The target, a bacterial nucleotidyltransferase family protein, had this sequence: MRYCNALVEGFRVENQTVLSKAFIKQTLLDNRQTLRKYGVKRIGLFGSYVRGTATVASDIDFLVELERLTFRDYMGLALFLEDLFQKDVDLVTPTSIKPGFKPYIEKEIEYVTEL

The starting design was a 93-residue minibinder: SMFRRLLEDMMRAGVKIPPDSAFALLVKHPGDLFDEADRYARRGLTPEEAARRLLERAPEDLRREISPGLLRAIFLVMGRLVLEEVRAERAAQ

Structure prediction before any mutation:
Amino acid sequence: MRYCNALVEGFRVENQTVLSKAFIKQTLLDNRQTLRKYGVKRIGLFGSYVRGTATVASDIDFLVELERLTFRDYMGLALFLEDLFQKDVDLVTPTSIKPGFKPYIEKEIEYVTEL
Amino acid sequence: SMFRRLLEDMMRAGVKIPPDSAFALLVKHPGDLFDEADRYARRGLTPEEAARRLLERAPEDLRREISPGLLRAIFLVMGRLVLEEVRAERAAQ
């Protein structure tokens, strides 16, 4: 039963290819109305996908600034992005960044412009 | 991600999602809390013991915005989730 219901219960088949950062950024831009619906003020890509070290097992790391940090917007956005890219995502907010990591993220962050 | 899984496990366990102001605080703190839970799990503490320690050390803003009972329940779910991850990691080695 559990295996047969995987797709119905939100089971995702992991994407077996490594997405390019150009594709990720263009796809976010193409979906800007949906991002705005969730209250996204700004979204950027960082981590392995920016550095070119991502593997098929790598989560996509996004830094996201939301107008309102609510469960509905946060969870809705996370699920939307995971469905869009067929990969696990890690949504990081400015307030959740550990001080030691902030310089490293700021050095490599690539924001999607014209949202 | 571990935070999304925490929220899913909370819902499955019947633990209420805190209101918006308190939710924002959970999003702010999860990295440090998960790091502590990871250390407790690797030291052999049960999820119940880990939850007690997390509650004792919880940031003041979390304790102010979330009742002790609810916060304990959240930390218990977090401890169980992290312990599952540690066990899965060890089984794969």

The site centered on a hydrophobic patch formed by the target's helical Phe71, Tyr74, Met75 and Leu79 and its loop residue Leu69. Charged target residues, including Glu82, Asp90 and Lys98, offered polar partners. The binder met this surface mainly through its first two helices.

All structures and effects here were computed, not measured, and rest on a predicted interface. Each mutant was built from and compared with the best binder so far, called the template.

## Mutant 1: Phe3Lys

Phe3, in the binder's first helix, rested against target Tyr74. The predicted effect of Phe3Lys on affinity was strongly detrimental. No reliable binding arrangement emerged, perhaps because charged lysine was a poor substitute for a ring beside tyrosine.

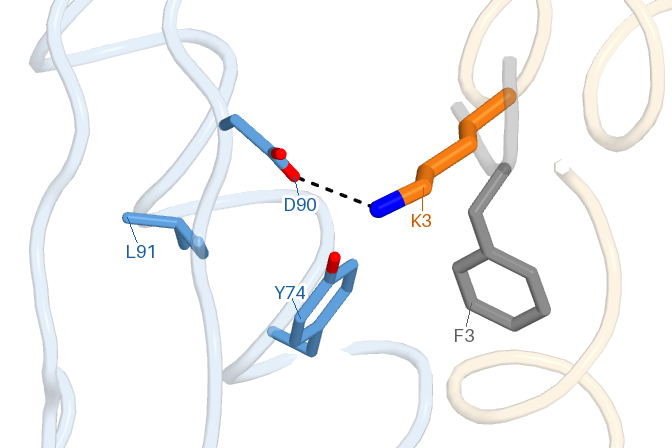
Phe3Lys near target Tyr74, Asp90 and Leu91, with the old side chain gray, the new one orange and target residues blue. These views use one predicted model apiece and draw its polar contacts as dashes; the text counts only contacts that most of the models share.

## Mutant 2: Asp20Thr

Asp20, in the binder's second helix, touched target Thr70. The modelled effect on binding was very unfavorable. The mutant could not be placed with confidence, suggesting that aspartate's charge or shape mattered.

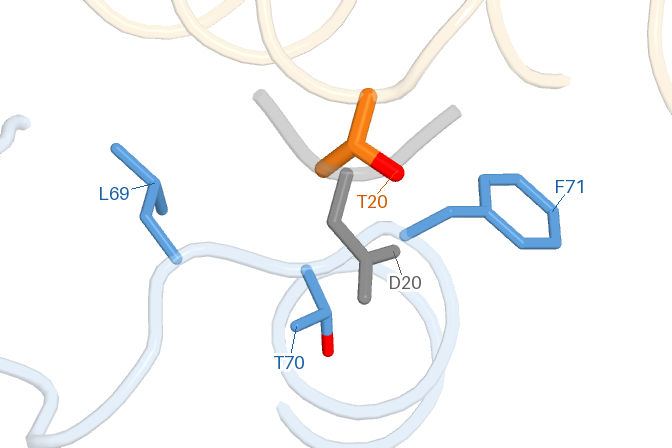
Asp20Thr laid onto the template's pose, near target Leu69, Thr70 and Phe71.

## Mutant 3: Leu7Ala, Val27Phe, Lys28Pro

Binder Leu7 contacted target Phe71 and Met75, while Val27 and Lys28 met target Leu69 and Thr95, respectively. The predicted outcome was a large loss of affinity, with no dependable complex. Lost nonpolar surface, crowding or a proline-distorted helix could each have contributed.

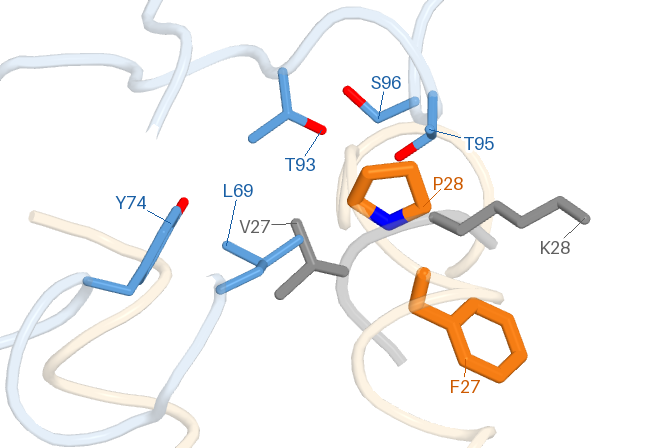
Val27Phe and Lys28Pro laid onto the template's pose, near target Leu69, Tyr74 and Thr95.

## Mutant 4: Ser1Arg

The binder's N-terminal Ser1 lay against target Asp90. Computed affinity fell far below the template's. Although arginine can pair with aspartate, the binder's placement became uncertain, possibly because the long side chain did not fit.

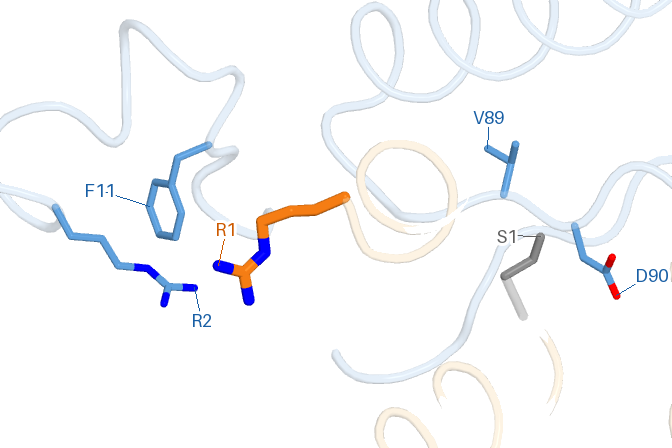
Ser1Arg laid onto the template's pose, near target Arg2, Phe11, Val89 and Asp90.

## Mutant 5: Asp20Glu

This replacement lengthened binder Asp20, beside target Thr70, while keeping its charge. The expected effect on affinity was severely detrimental, and no trustworthy arrangement was found. Together with Asp20Thr, this suggested that aspartate's particular geometry mattered, since neither similar size nor equal charge sufficed.

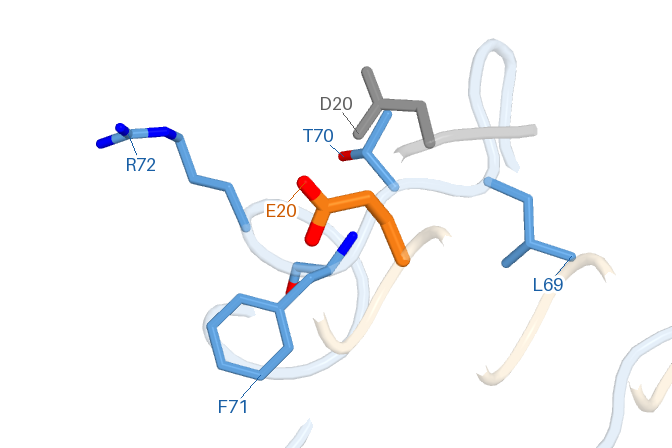
Asp20Glu laid onto the template's pose, near target Thr70, Phe71 and Arg72.

## Mutant 6: Pro30Gln

Pro30, in the binder's second helix, had no consistent contact with the target. The predicted effect on binding was highly favorable, and this mutant became the template. Gln30 had no lasting partner either, so its contacts did not explain the gain. Proline lacks the backbone NH used in helical hydrogen bonds, and replacing it may have steadied the helix.

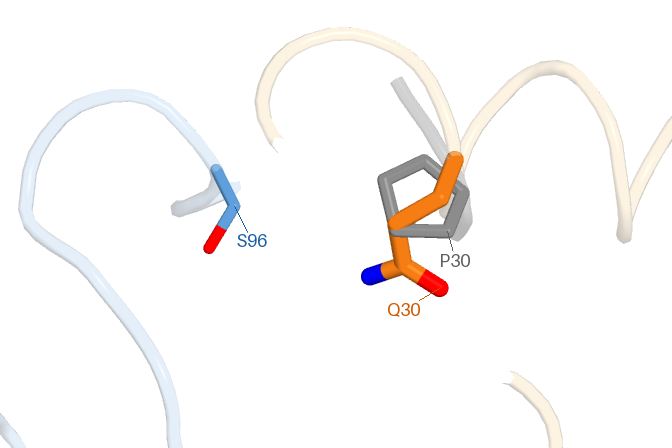
Pro30Gln with target Ser96.

## Mutant 7: Leu7Val, Met11Gly, Val27Ala

In the new template, Leu7 touched target Phe71, Tyr74 and Met75, Met11 touched target Phe71, and Val27 met target Leu69 and Thr93. The prediction was a steep loss of affinity, without a well-defined complex. All three side chains shrank, probably weakening hydrophobic packing, though their effects could not be separated.

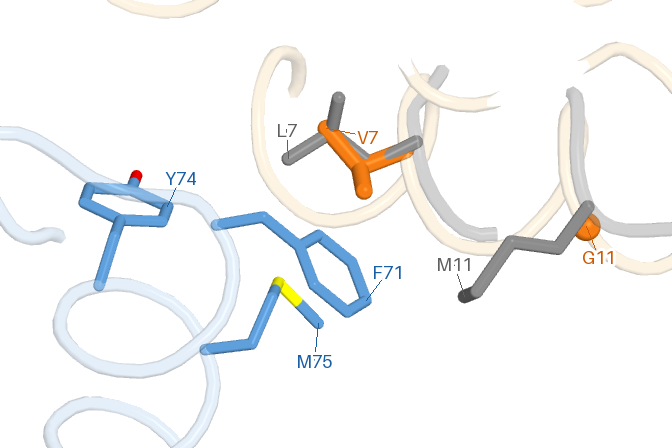
Leu7Val and Met11Gly with target Phe71, Tyr74 and Met75.

## Mutant 8: Phe23Arg

Phe23, in the binder's second helix, nestled among target Leu69, Thr70, Phe71 and Tyr74. Modelled affinity was greatly diminished relative to the template. The mutant found no convincing placement, plausibly because burying a charge in these largely nonpolar surroundings was costly.

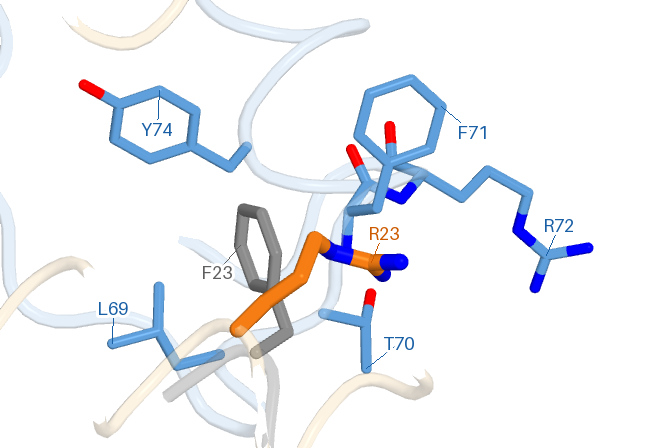
Phe23Arg laid onto the template's pose, near target Leu69, Thr70, Phe71 and Tyr74.

## Mutant 9: Leu7Gln, Met11Arg, Ile17Asn

Binder Leu7, Met11 and the loop residue Ile17 all touched target Phe71, and Leu7 also reached target Tyr74 and Met75. The computed effect on affinity was strongly detrimental.

The binder shifted. Gln7 only grazed target Met75 and Leu79, Arg11 had no regular partner, and Asn17 stayed against target Phe71. Binder Arg4 left target Met75, while Ser1 gained a hydrogen bond to target Glu82 and Phe3 reached target Met75 and Ala78. The polar replacements probably dismantled the hydrophobic cover over target Phe71.

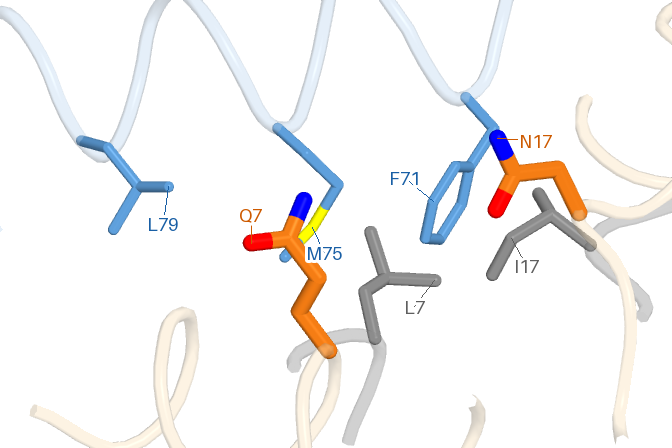
Leu7Gln and Ile17Asn near target Phe71, Met75 and Leu79, with the old binder laid onto the new pose.

## Mutant 10: Arg4Lys, Asp9Asn, Asp32Gln

In the binder's first helix, Arg4 touched target Met75 and formed a salt bridge with target Glu82, while Asp9 had no consistent partner. In its second, Asp32 brushed target Lys98. The expected effect on binding was favorable, and all three replacements joined Pro30Gln in the template.

Lys4 kept arginine's partners and added target Leu79, whereas Asn9 and Gln32 made no persistent contact. Better packing or removal of negative charge might have helped, but no replacement was tested alone.

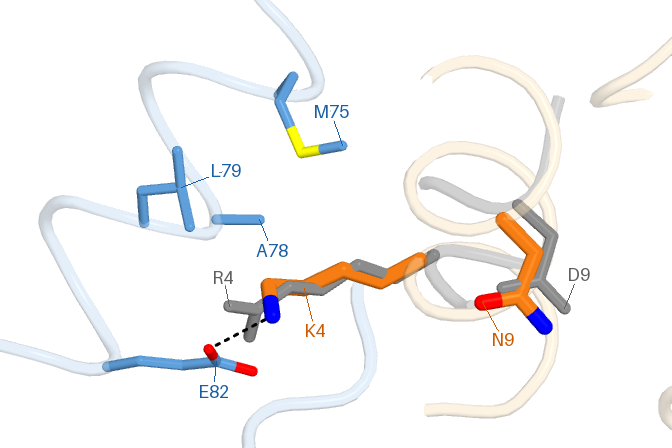
Arg4Lys and Asp9Asn with target Met75, Leu79 and Glu82.

## Mutant 11: Phe3Leu, Phe23Leu, Gly31Tyr

Binder Phe3 and Phe23 shared target Tyr74, with Phe23 also meeting target Leu69, Thr70 and Phe71. Binder Gly31 skimmed target Lys98. The predicted outcome was a major loss of affinity.

Leu3 retained its partner, but Leu23 lost target Leu69 and Tyr74. Tyr31 hydrogen-bonded to target Asp90 and touched target Val92 and Ser96. Meanwhile, binder Ser1 left target Asp90, and binder Asp35 lost its salt bridge to target Lys98. The added contacts apparently could not repay these losses.

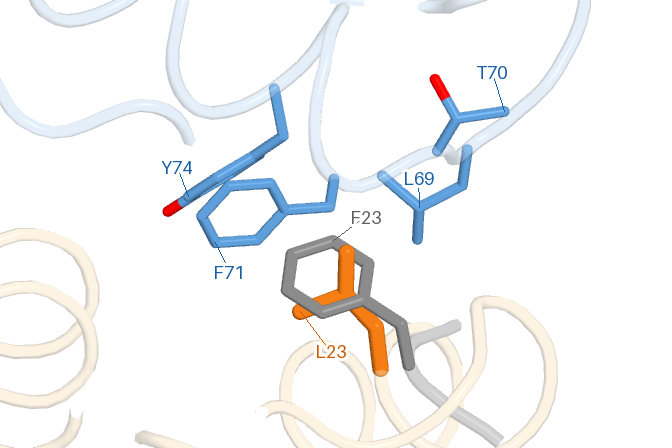
Phe23Leu with target Leu69, Thr70, Phe71 and Tyr74.

## Mutant 12: Phe3Trp, Lys4Val, Leu7Lys

Along the binder's first helix, Phe3 met target Tyr74, Lys4 met target Met75, Leu79 and Glu82, and Leu7 met target Phe71 and Met75. Predicted affinity dropped sharply from the template's.

Trp3 added target Met75, Val4 lost the salt bridge to target Glu82, and Lys7 kept leucine's neighbors. Among other shifts, binder Met11 left target Phe71. The missing ion pair, a charge on the hydrophobic patch and tryptophan's bulk were all plausible causes.

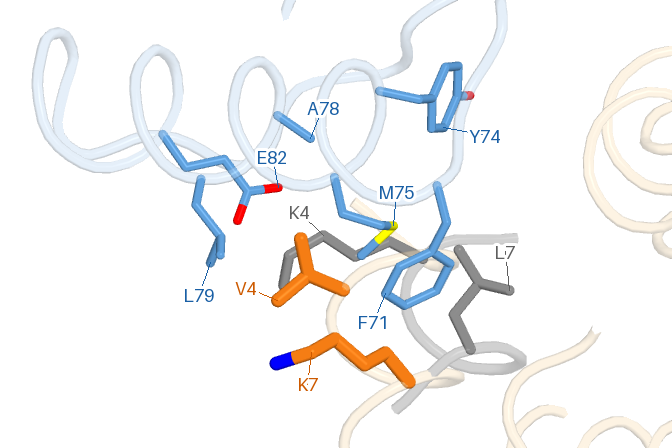
Lys4Val and Leu7Lys with target Phe71, Met75, Leu79 and Glu82.

## Mutant 13: Ile17Asn, Ala24Trp, Val27Ile

Binder Ile17 touched target Phe71, Ala24 touched target Leu69, and Val27 touched target Leu69 and Thr93. The modelled effect on affinity was highly detrimental.

Asn17 and Trp24 kept the same partners, Ile27 exchanged target Thr93 for Tyr74, and binder Lys4 lost target Leu79. These modest changes explained little, although polarity at position 17 or bulk at 24 and 27 may have worsened the fit.

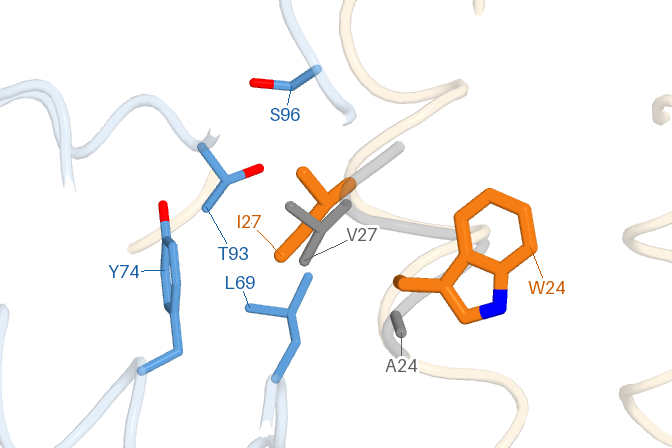
Val27Ile and Ala24Trp with target Leu69, Tyr74 and Thr93.

## Mutant 14: Met11Leu

Met11, in the binder's first helix, leaned on target Phe71. The computed effect on binding was essentially null, and the template kept methionine. Leu11 scarcely reached the ring, suggesting that close contact here was dispensable, at least with a nonpolar substitute.

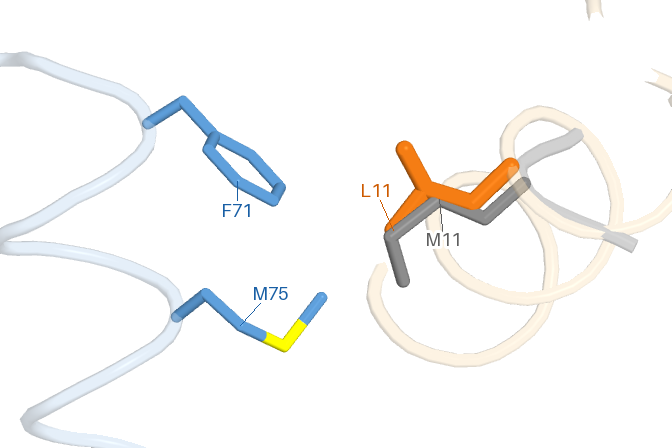
Met11Leu with target Phe71 and Met75.

## Mutant 15: Asp35Trp

Asp35, in the binder's second helix, formed a salt bridge with target Lys98. The predicted outcome was a loss of affinity. Trp35 made only glancing contact with the lysine, which probably could not replace the attraction between opposite charges.

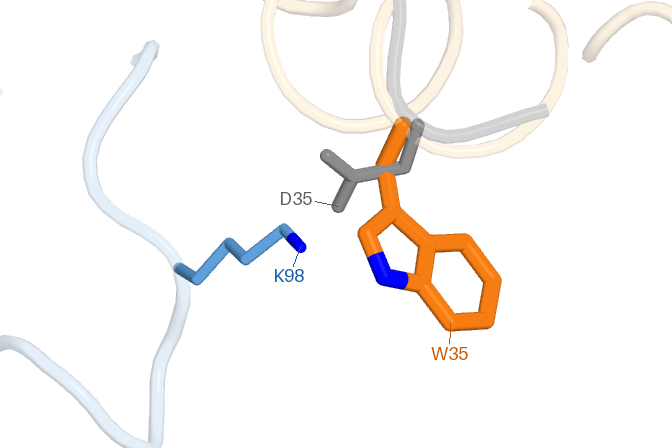
Asp35Trp with target Lys98.

## Mutant 16: Glu8Asp, Ile17Leu, Ala24Ser

Binder Glu8 lightly touched target Met75, while Ile17 and Ala24 rested on target Phe71 and Leu69, respectively. Expected affinity was much lower than the template's. The contacts persisted and so offered no explanation. Aspartate and serine favor helices less than glutamate and alanine do, which may have contributed.

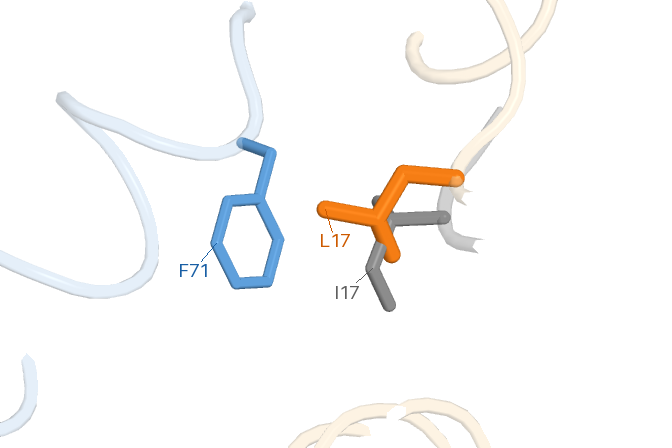
Ile17Leu with target Phe71.

## Mutant 17: Leu7Trp

Binder Leu7 sat against target Phe71 and Met75. The predicted effect on affinity was detrimental.

Trp7 kept both partners, but its surroundings rearranged. Binder Asp20 gained a hydrogen bond to the backbone of target Phe71, and binder Phe23 and Val27 reached target Met75 and Tyr74, respectively. Binder Ser1, Met11 and Phe23 lost their respective contacts with target Asp90, Phe71 and Leu69. The bulky ring likely disturbed a fit that suited leucine.

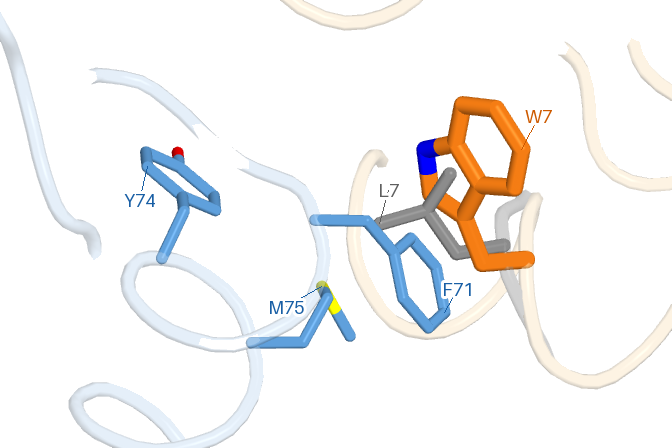
Leu7Trp with target Phe71, Tyr74 and Met75.

## What the target wanted

The best design was mutant 10, carrying Arg4Lys, Asp9Asn, Pro30Gln and Asp32Gln, with predicted binding far better than the starting design's: SMFKRLLENMMRAGVKIPPDSAFALLVKHQGQLFDEADRYARRGLTPEEAARRLLERAPEDLRREISPGLLRAIFLVMGRLVLEEVRAERAAQ

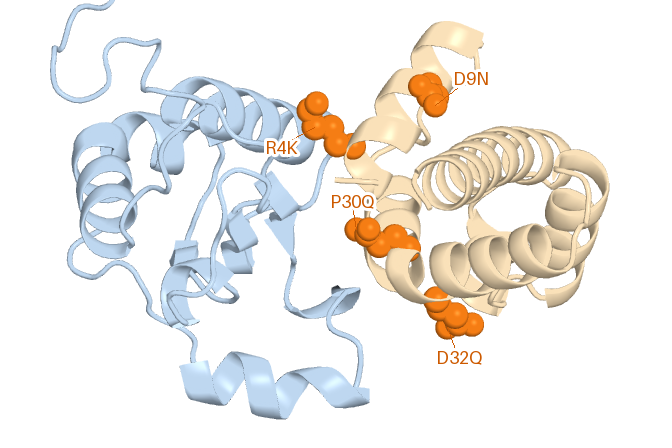
The final complex, with the target pale blue, the binder pale orange and side chains that differ from the start as orange spheres.

The predictions favored a fitted hydrophobic face over target Leu69, Phe71, Tyr74 and Met75. On the binder, that meant phenylalanine at positions 3 and 23, leucine at 7, and methionine or leucine at 11. Ile17, Ala24 and Val27 completed the face, although they were only changed alongside other residues.

Around it, the predictions favored binder Ser1 beside target Asp90, a positive residue at 4 for target Glu82, and Asp35 for target Lys98. They also favored binder Asp20, which touched target Thr70 and formed a salt bridge with target Arg68 in the final complex. They argued against charge on the hydrophobic face, substantial shrinking or enlargement of its side chains, and proline at position 30 in the helix that supported it.